Tuning a nanobody against a LuxR-type helix-turn-helix protein

The target is an HTH LuxR-type domain-containing protein from Bacillales, possibly just one domain of it.

Target sequence: MPFLYKLTELGNITFDQLPSRILTRREWEVLQLLADGHNNKSISVRLFVSESTVKNHLSSIMRKLKVNDRTAAVIKALRNNWVS

The binder is a 116-residue nanobody, and its starting sequence is: QVQLVESGGGLVRTGGSLRLSCAASGSLASILRAKWYRQAPGLQREWIATINLLGRVTYASSVEGRFTGSRENEETVYLYLNNLEPEDTAVYYCEVLSRETLETYWGQGTQVTVSS

In silico complex, binder last:
């Protein structure tokens, strides 16, 4: 813990932000399907989950990527070449 | 640390087939996207295929219909080379985008040699 505190102060990276900002595999799958143009219902069918679960993933993605809506999340992912 | 290993190359006759694999290892090994490239001696590196997280594959026109990409799991992708011709002789490389680092990494390549 102490050495991580020094690293975060010097490198502009905190260990709290890195773990919480890494999208899970499921969140990346949702983001890729969003980029393919699928709506929440289509995503829920393709991933075998409820639409409510998709909405929860979207909220988490938006929080982790620091964007305000799903369109911004997709644009950020495409511009950074994270999805194709 | 992430290591990328391409394998499956070798010497094969015209009309033959090979399966190339690209395996990521280490704590940063989850593949968001993989790309296959090849480079023949004296030529520029040529993009061949892209495999996304969901396993969807896009191909260069030069190999479409003969080569098939696939994703085995989070850490490994394949490229099936069918109906090989001498012009397919090259070193084949994979480039992967790591989920953990959001950086791209290259393997050292695997040689494919197609004899007439």
């Amino acid at each position: 813990m102490p050495f991580l505190y020094k690293l975060t102060e010097l490198g502009n990276i905190t260990f709290d932000q890195l773990p919480s900002r890494i999208l899970t595999r499921r969140e990346w799958e949702v983001l890729q399907l969003l980029a393919d143009g699928h709506n929440n219902k289509s995503i829920s069918v393709r991933l075998f989950v409820s639409e409510s679960t998709v909405k929860n993933h979207l909220s988490s993605i938006m929080r982790k990527l620091k964007v305000n809506d799903r369109t911004a999340a997709v644009i950020k992912a495409l511009r950074n070449n994270w999805v194709s | 640390q992430v290591q990328l290993v391409e394998s499956g190359g070798g010497l094969v006759r015209t009309g033959g087939s090979l399966r190339l694999s690209c395996a990521a290892s280490g704590s940063l090994a989850s593949i968001l996207r993989a790309k296959w490239y090849r480079q023949a001696p004296g030529l520029q590196r040529e993009w061949i295929a892209t495999i996304n997280l969901l396993g969807r594959v896009t191909y260069a026109s030069s190999v479409e219909g003969r080569f098939t990409g696939s994703r085995e799991n989070e850490e490994t992708v394949y490229l099936y080379l069918n109906n090989l011709e001498p012009e397919d002789t090259a070193v084949y490389y994979c480039e992967v985008l790591s989920r953990e680092t959001l950086e791209t990494y290259w393997g050292q390549g695997t040689q494919v040699t197609v004899s007439s």

The site spans the target's helical residues L7, R25, W28, E29, Q32, L33 and D36, and its loop residues I22 and N81 to S84. Numbering is sequential along each chain, not by an antibody scheme. All structures and outcomes here are computed predictions, not assay measurements. Each step mutates the binder and compares it with the reference, the best design so far.

1. R33L replaces a CDR1 arginine that hydrogen-bonds to the backbone of target N81, and E100L a CDR3 glutamate with no steady contact. Is a colleague justified in expecting weaker binding? No, predicted binding is stronger, and both mutations enter the reference. Binder L33 lies against target W82, V83 and S84, while L100 grazes I22. Binder L32 gains target W82, and binder N52 reaches Q32 and the S84 backbone, though binder R99 loses a backbone hydrogen bond to L23. Nonpolar cover of the target's tail may help, but the two mutations are not tested separately.

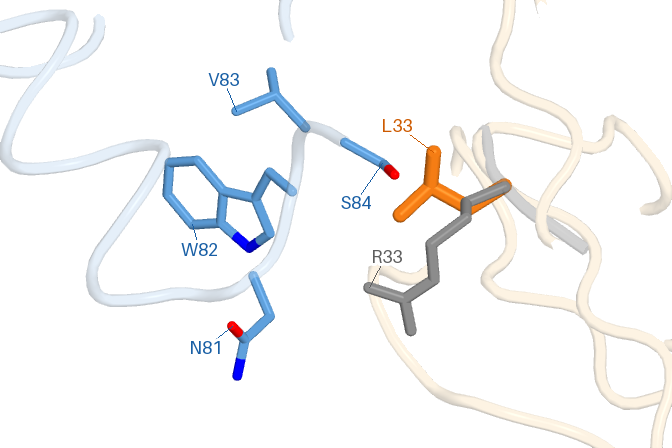
R33L beside target N81, W82, V83 and S84, with the old side chain gray, the new one orange and target residues blue. In every panel, a dashed line is a polar contact in that particular model; the text counts only contacts that most of the models share.

2. L32A shortens a CDR1 leucine resting on target W28 and W82, and L54F enlarges a CDR2 leucine on target E29, Q32 and L33. Does the claim of a better binder hold? No, modelled binding is far worse. The pose shifts, and A32 retains only W28, while F54 keeps the same partners. Alanine is probably too short to span both tryptophans, though the new ring may share the blame.

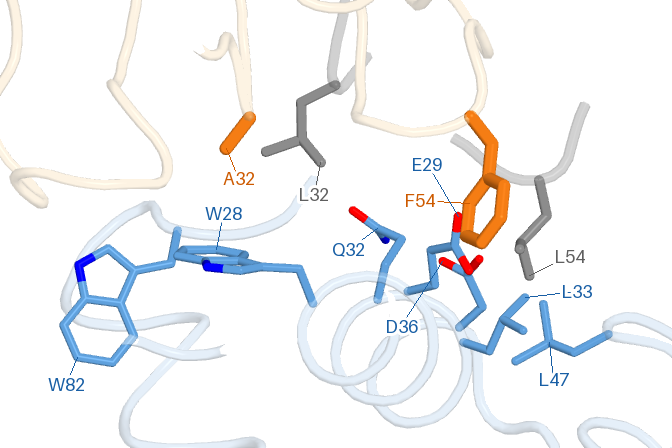
L32A and L54F among target W28, E29, Q32, L33 and W82.

3. L32V changes the same leucine, and N52Y replaces the CDR2 asparagine that touches target Q32 and hydrogen-bonds to the S84 backbone. Can this variant out-bind the reference? No, it is predicted to fall far short. No reliable pose emerges, so the contacts cannot say why. Valine has less reach, and tyrosine may be too large for asparagine's place.

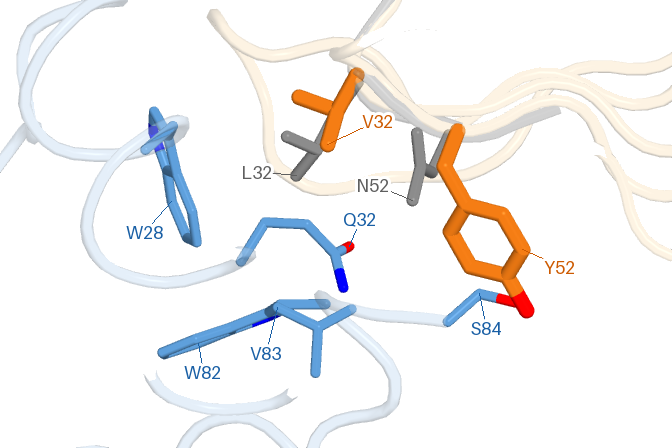
L32V and N52Y, overlaid on the reference pose near target W28, Q32, W82 and S84.

4. L32F and L33I alter the CDR1 leucines that together cover target W28 and W82 to S84. Would binding be any different? Yes, it is computed to be much weaker, with no dependable placement of the binder. Both replacements are hydrophobic, which suggests that shape matters too at one or both positions.

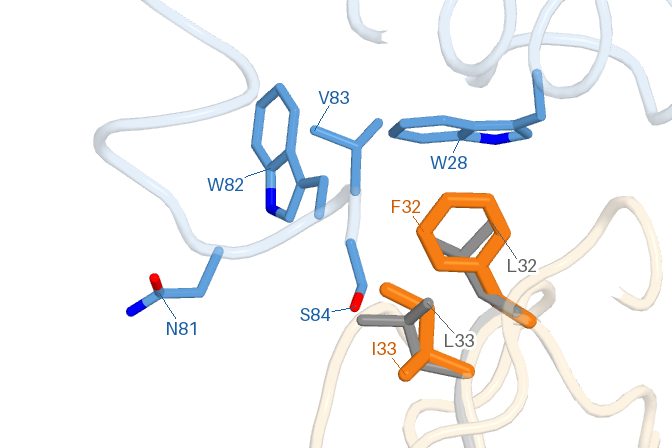
L32F and L33I, overlaid on the reference pose near target W28 and N81 to S84.

5. L54P replaces the leucine on target E29, Q32 and L33. R56S removes a CDR2 arginine that forms a salt bridge with target D36 and a hydrogen bond to the S84 backbone. Should we side with a colleague who expects poorer binding? Yes, the prediction is far poorer, and the pose is uncertain. Proline may distort the loop, and serine lacks arginine's length and charge.

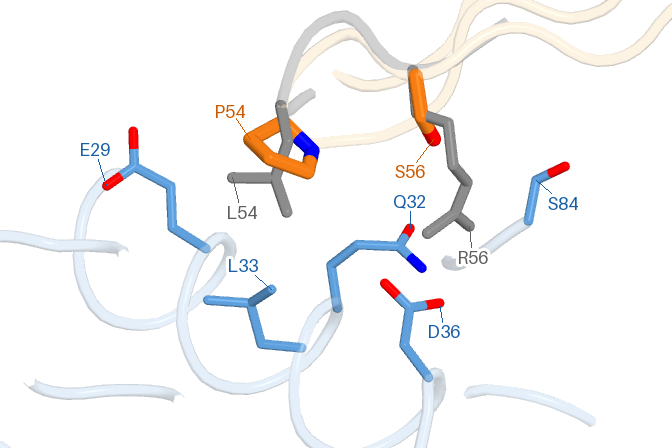
L54P and R56S, overlaid on the reference pose near target E29, Q32, L33, D36 and S84.

6. R56L replaces that arginine again, while T58N changes a CDR2 threonine that only brushes target S84. Would you agree that this makes a better binder? The prediction disagrees: it is much worse, with no trustworthy pose. Leucine cannot pair with target D36, a plausible cause, although T58N is not ruled out.

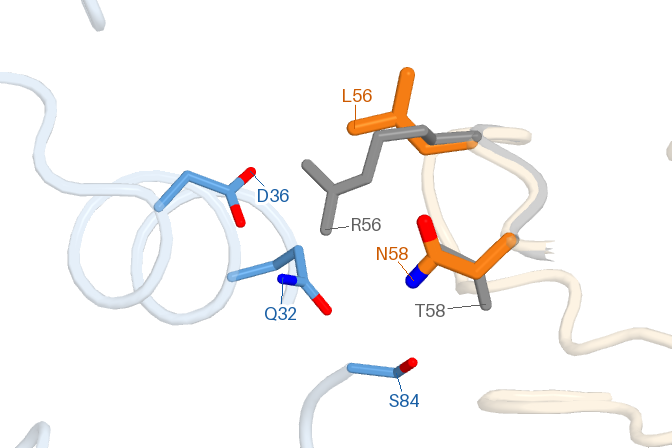
R56L and T58N, overlaid on the reference pose near target Q32, D36 and S84.

7. R99L and L102F change CDR3, where the arginine lies against target R25 and W28 and the leucine against W28 and W82. Can the pair beat the reference? No, predicted binding drops sharply. Without a credible pose the cause stays open, but either mutation could upset the fit around target W28.

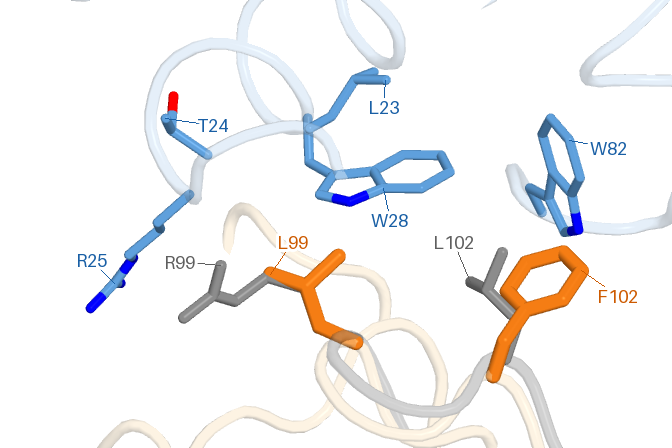
R99L and L102F, overlaid on the reference pose near target R25, W28 and W82.

8. R99Y alone replaces that arginine beside target R25 and W28. Would it make a difference? Yes, modelled binding is stronger, and Y99 joins the reference. Tyrosine keeps both partners. Binder L53 now also reaches target R25, and framework R71 comes near it despite their like charges. The likely benefit is a broad, uncharged ring that suits tryptophan and arginine neighbours without repelling R25.

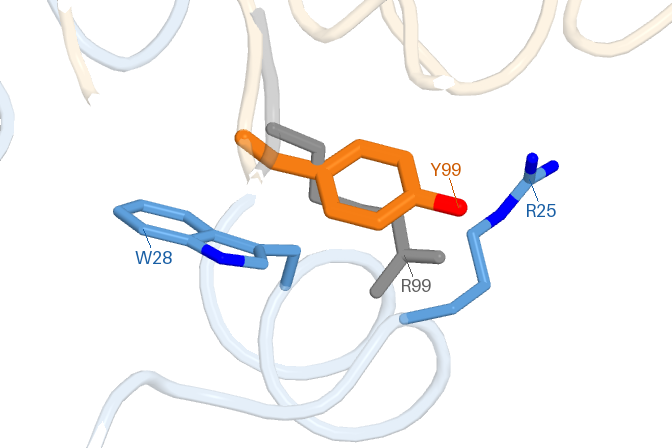
R99Y beside target R25 and W28, with the old binder overlaid on the new pose.

9. Y99L replaces the tyrosine on target R25 and W28, and L100S the leucine grazing target I22. Is a colleague's forecast of weaker binding borne out? Yes, computed binding is far weaker. Both new residues keep those partners, though binder L53 loses R25, so the contacts explain little. Simply having no charge at 99 may not suffice, but L100S could also be responsible.

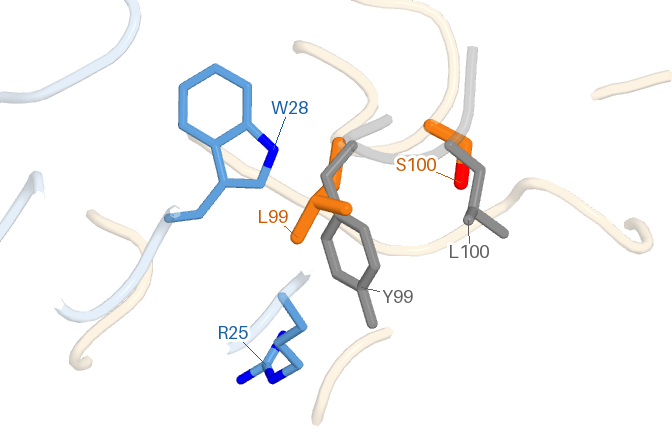
Y99L and L100S, with target R25 and W28.

10. L53H changes a CDR2 leucine lying across target R25, W28 and E29. Is it fair to call this the better binder? No, it is predicted to be much worse. Histidine touches W28, E29 and Q32 and hydrogen-bonds to the W28 backbone, but both it and binder Y99 lose R25. The added bond apparently cannot make up for a well-fitted aliphatic side chain.

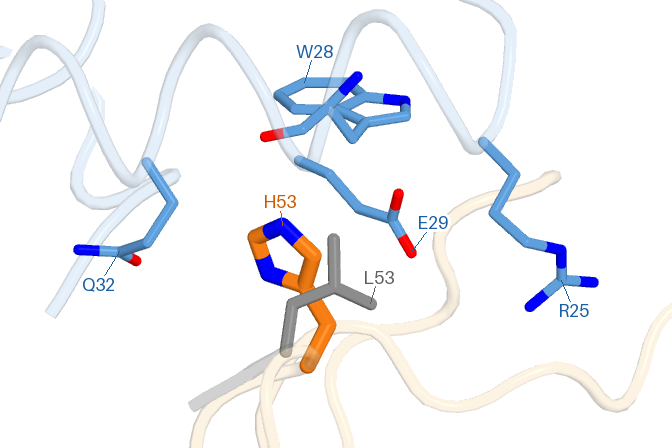
L53H among target R25, W28, E29 and Q32.

11. L33F enlarges the binder leucine on target W82, V83 and S84, and T58S trims the threonine brushing S84. Can this version bind more tightly? No, the modelled result is far weaker. F33 adds target N81, S58 has no steady contact, and binder N52 loses hydrogen bonds to Q32 and the S84 backbone. The larger ring may disturb this polar contact, though T58S could contribute.

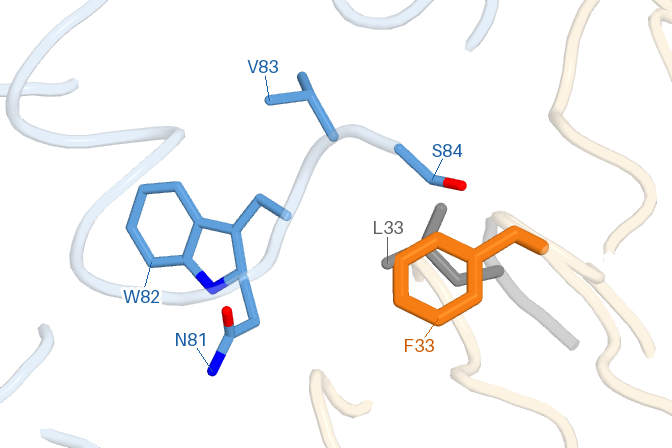
L33F beside target N81, W82, V83 and S84.

12. L54N and R56N replace the leucine on target E29, Q32 and L33 and the arginine bound to D36 and S84. Would two asparagines change binding? Yes, they are predicted to weaken it greatly. The pose moves, N54 loses E29, N56 merely skims D36, and binder N52 loses both hydrogen bonds. Short, neutral amides seem poor substitutes for nonpolar packing and a salt bridge.

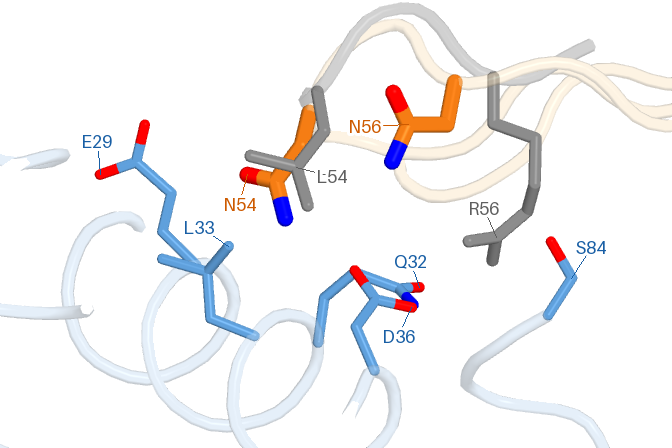
L54N and R56N among target E29, Q32, L33, D36 and S84.

13. L33T changes the binder leucine covering target W82 to S84, and L102F the one now touching target Y5, W28 and W82. A colleague suspects poorer binding; does the prediction concur? Yes, by a wide margin. In a shifted pose, T33 only skims W82 and S84, F102 trades Y5 for L18, and binder N52 loses its hydrogen bonds. Threonine probably covers too little, and the ring may add to the displacement.

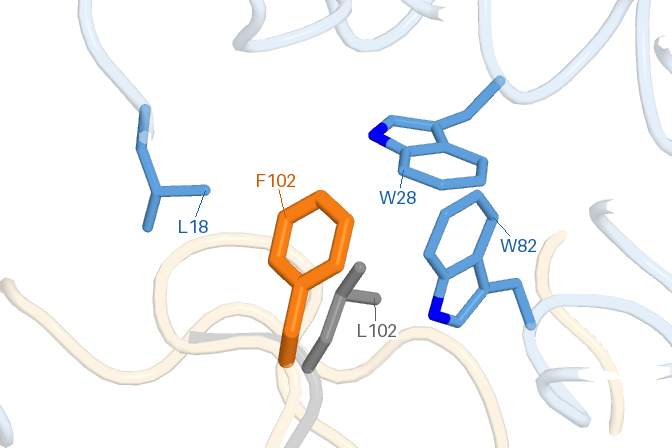
L102F near target L18, W28 and W82, with the old binder overlaid on the new pose.

14. L53Y puts tyrosine in place of the leucine on target R25, W28 and E29. Does a claim of improved binding stand? No, computed binding is far worse, and no convincing pose is found. As with histidine, a polar ring seems ill suited here, perhaps because space is tight.

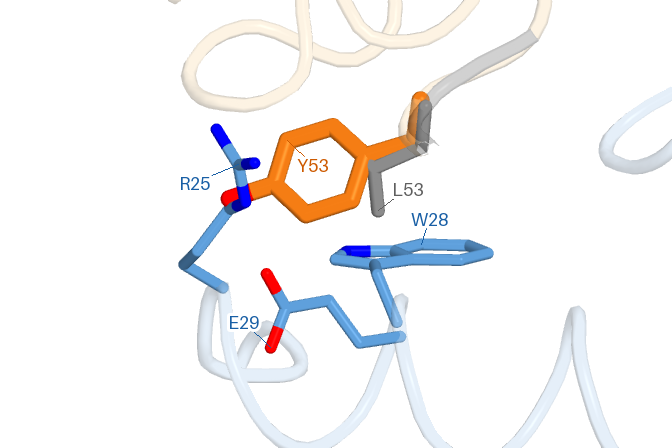
L53Y, overlaid on the reference pose near target R25, W28 and E29.

15. L53E changes that leucine again, and L97Y replaces a CDR3 leucine resting on target W82. Can they outdo the reference? No, predicted binding falls steeply and the pose is unresolved. Glutamate could pair with target R25, but might instead be repelled by E29. Tyrosine may also crowd W82.

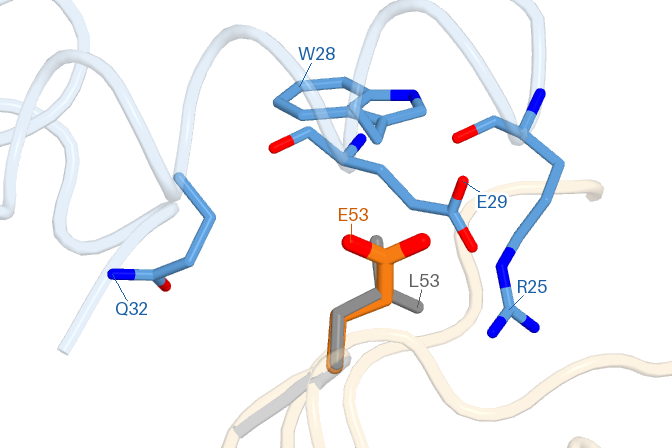
L53E, overlaid on the reference pose near target R25, W28, E29 and Q32.

16. L32F and L33N revisit the CDR1 leucines over target W28 and W82 to S84. Would the variant bind differently? Yes, far more weakly in the model. The binder shifts, F32 has no steady contact, N33 hardly reaches W82 and S84, and binder N52 loses its hydrogen bonds. Losing the packing of both leucines probably unseats CDR1.

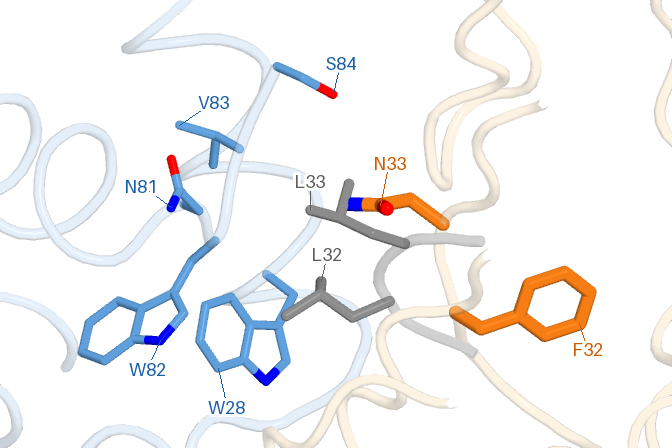
L32F and L33N near target W28 and N81 to S84.

17. L53I rearranges the side chain on target R25, W28 and E29, and E103Q neutralizes a CDR3 glutamate with no steady contact. Is a colleague's expectation of weaker binding met? No, predicted binding improves, and both mutations are kept. I53 holds all three partners and adds target Q32, while Q103 stays clear. Isoleucine may fit the helix more snugly, though the change in charge could also help.

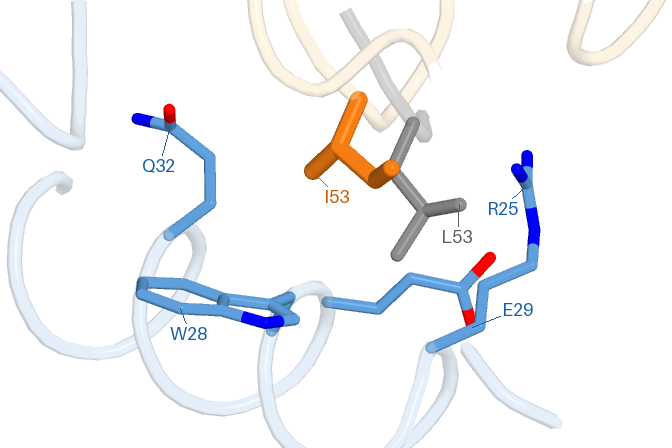
L53I among target R25, W28, E29 and Q32.

18. L54S shrinks the leucine on target E29, Q32 and L33, and L102W enlarges the one on target W28 and W82. Should we accept that this binds better? No, modelled binding is much worse, with no reliable pose. Serine may leave a gap, and tryptophan may crowd the target's own rings.

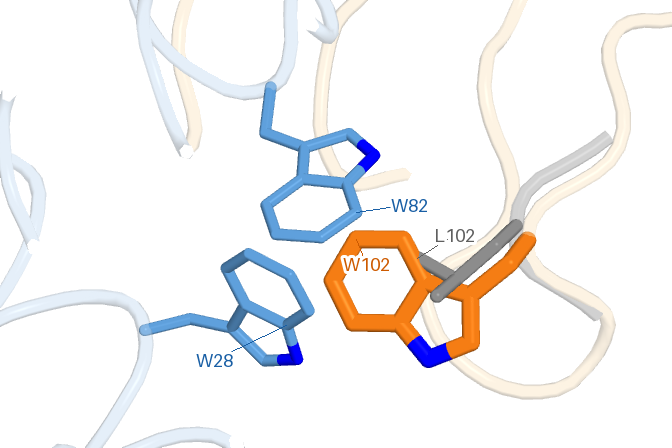
L54S and L102W, with L102W shown overlaid on the reference pose near target W28 and W82.

The best design is that of step 17, carrying R33L, L53I, R99Y, E100L and E103Q. It has a confidently modelled interface and is predicted to bind far better than the start.

Final sequence: QVQLVESGGGLVRTGGSLRLSCAASGSLASILLAKWYRQAPGLQREWIATINILGRVTYASSVEGRFTGSRENEETVYLYLNNLEPEDTAVYYCEVLSYLTLQTYWGQGTQVTVSS

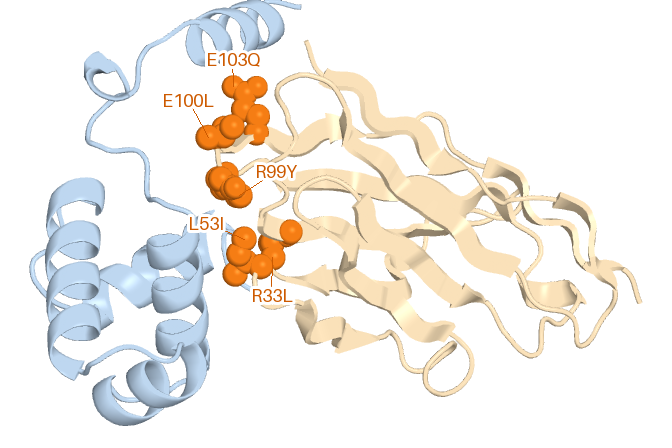
The final complex, target pale blue and binder pale orange, with side chains that differ from the start as orange spheres.

So what does this target want? The predictions favor close nonpolar packing around its W28 and W82: binder leucines at 32, 97 and 102, tyrosine at 99, and leucine at 33 along the target's tail. Against the target helix from R25 to L33, they favor medium aliphatic side chains, isoleucine or leucine at binder 53 and leucine at 54. Polar contacts complete the interface: binder R56 pairs with target D36, framework E74 pairs with target R25, and binder N52 and R56 hydrogen-bond to the target's S84 backbone.

The predictions argue against polar rings at binder 53, against losing the arginine at 56, and against trading the interface leucines for aromatic, smaller or polar residues. Only R99Y, L53H and L53Y are tested alone, so the other preferences are inferred from paired mutations or contacts.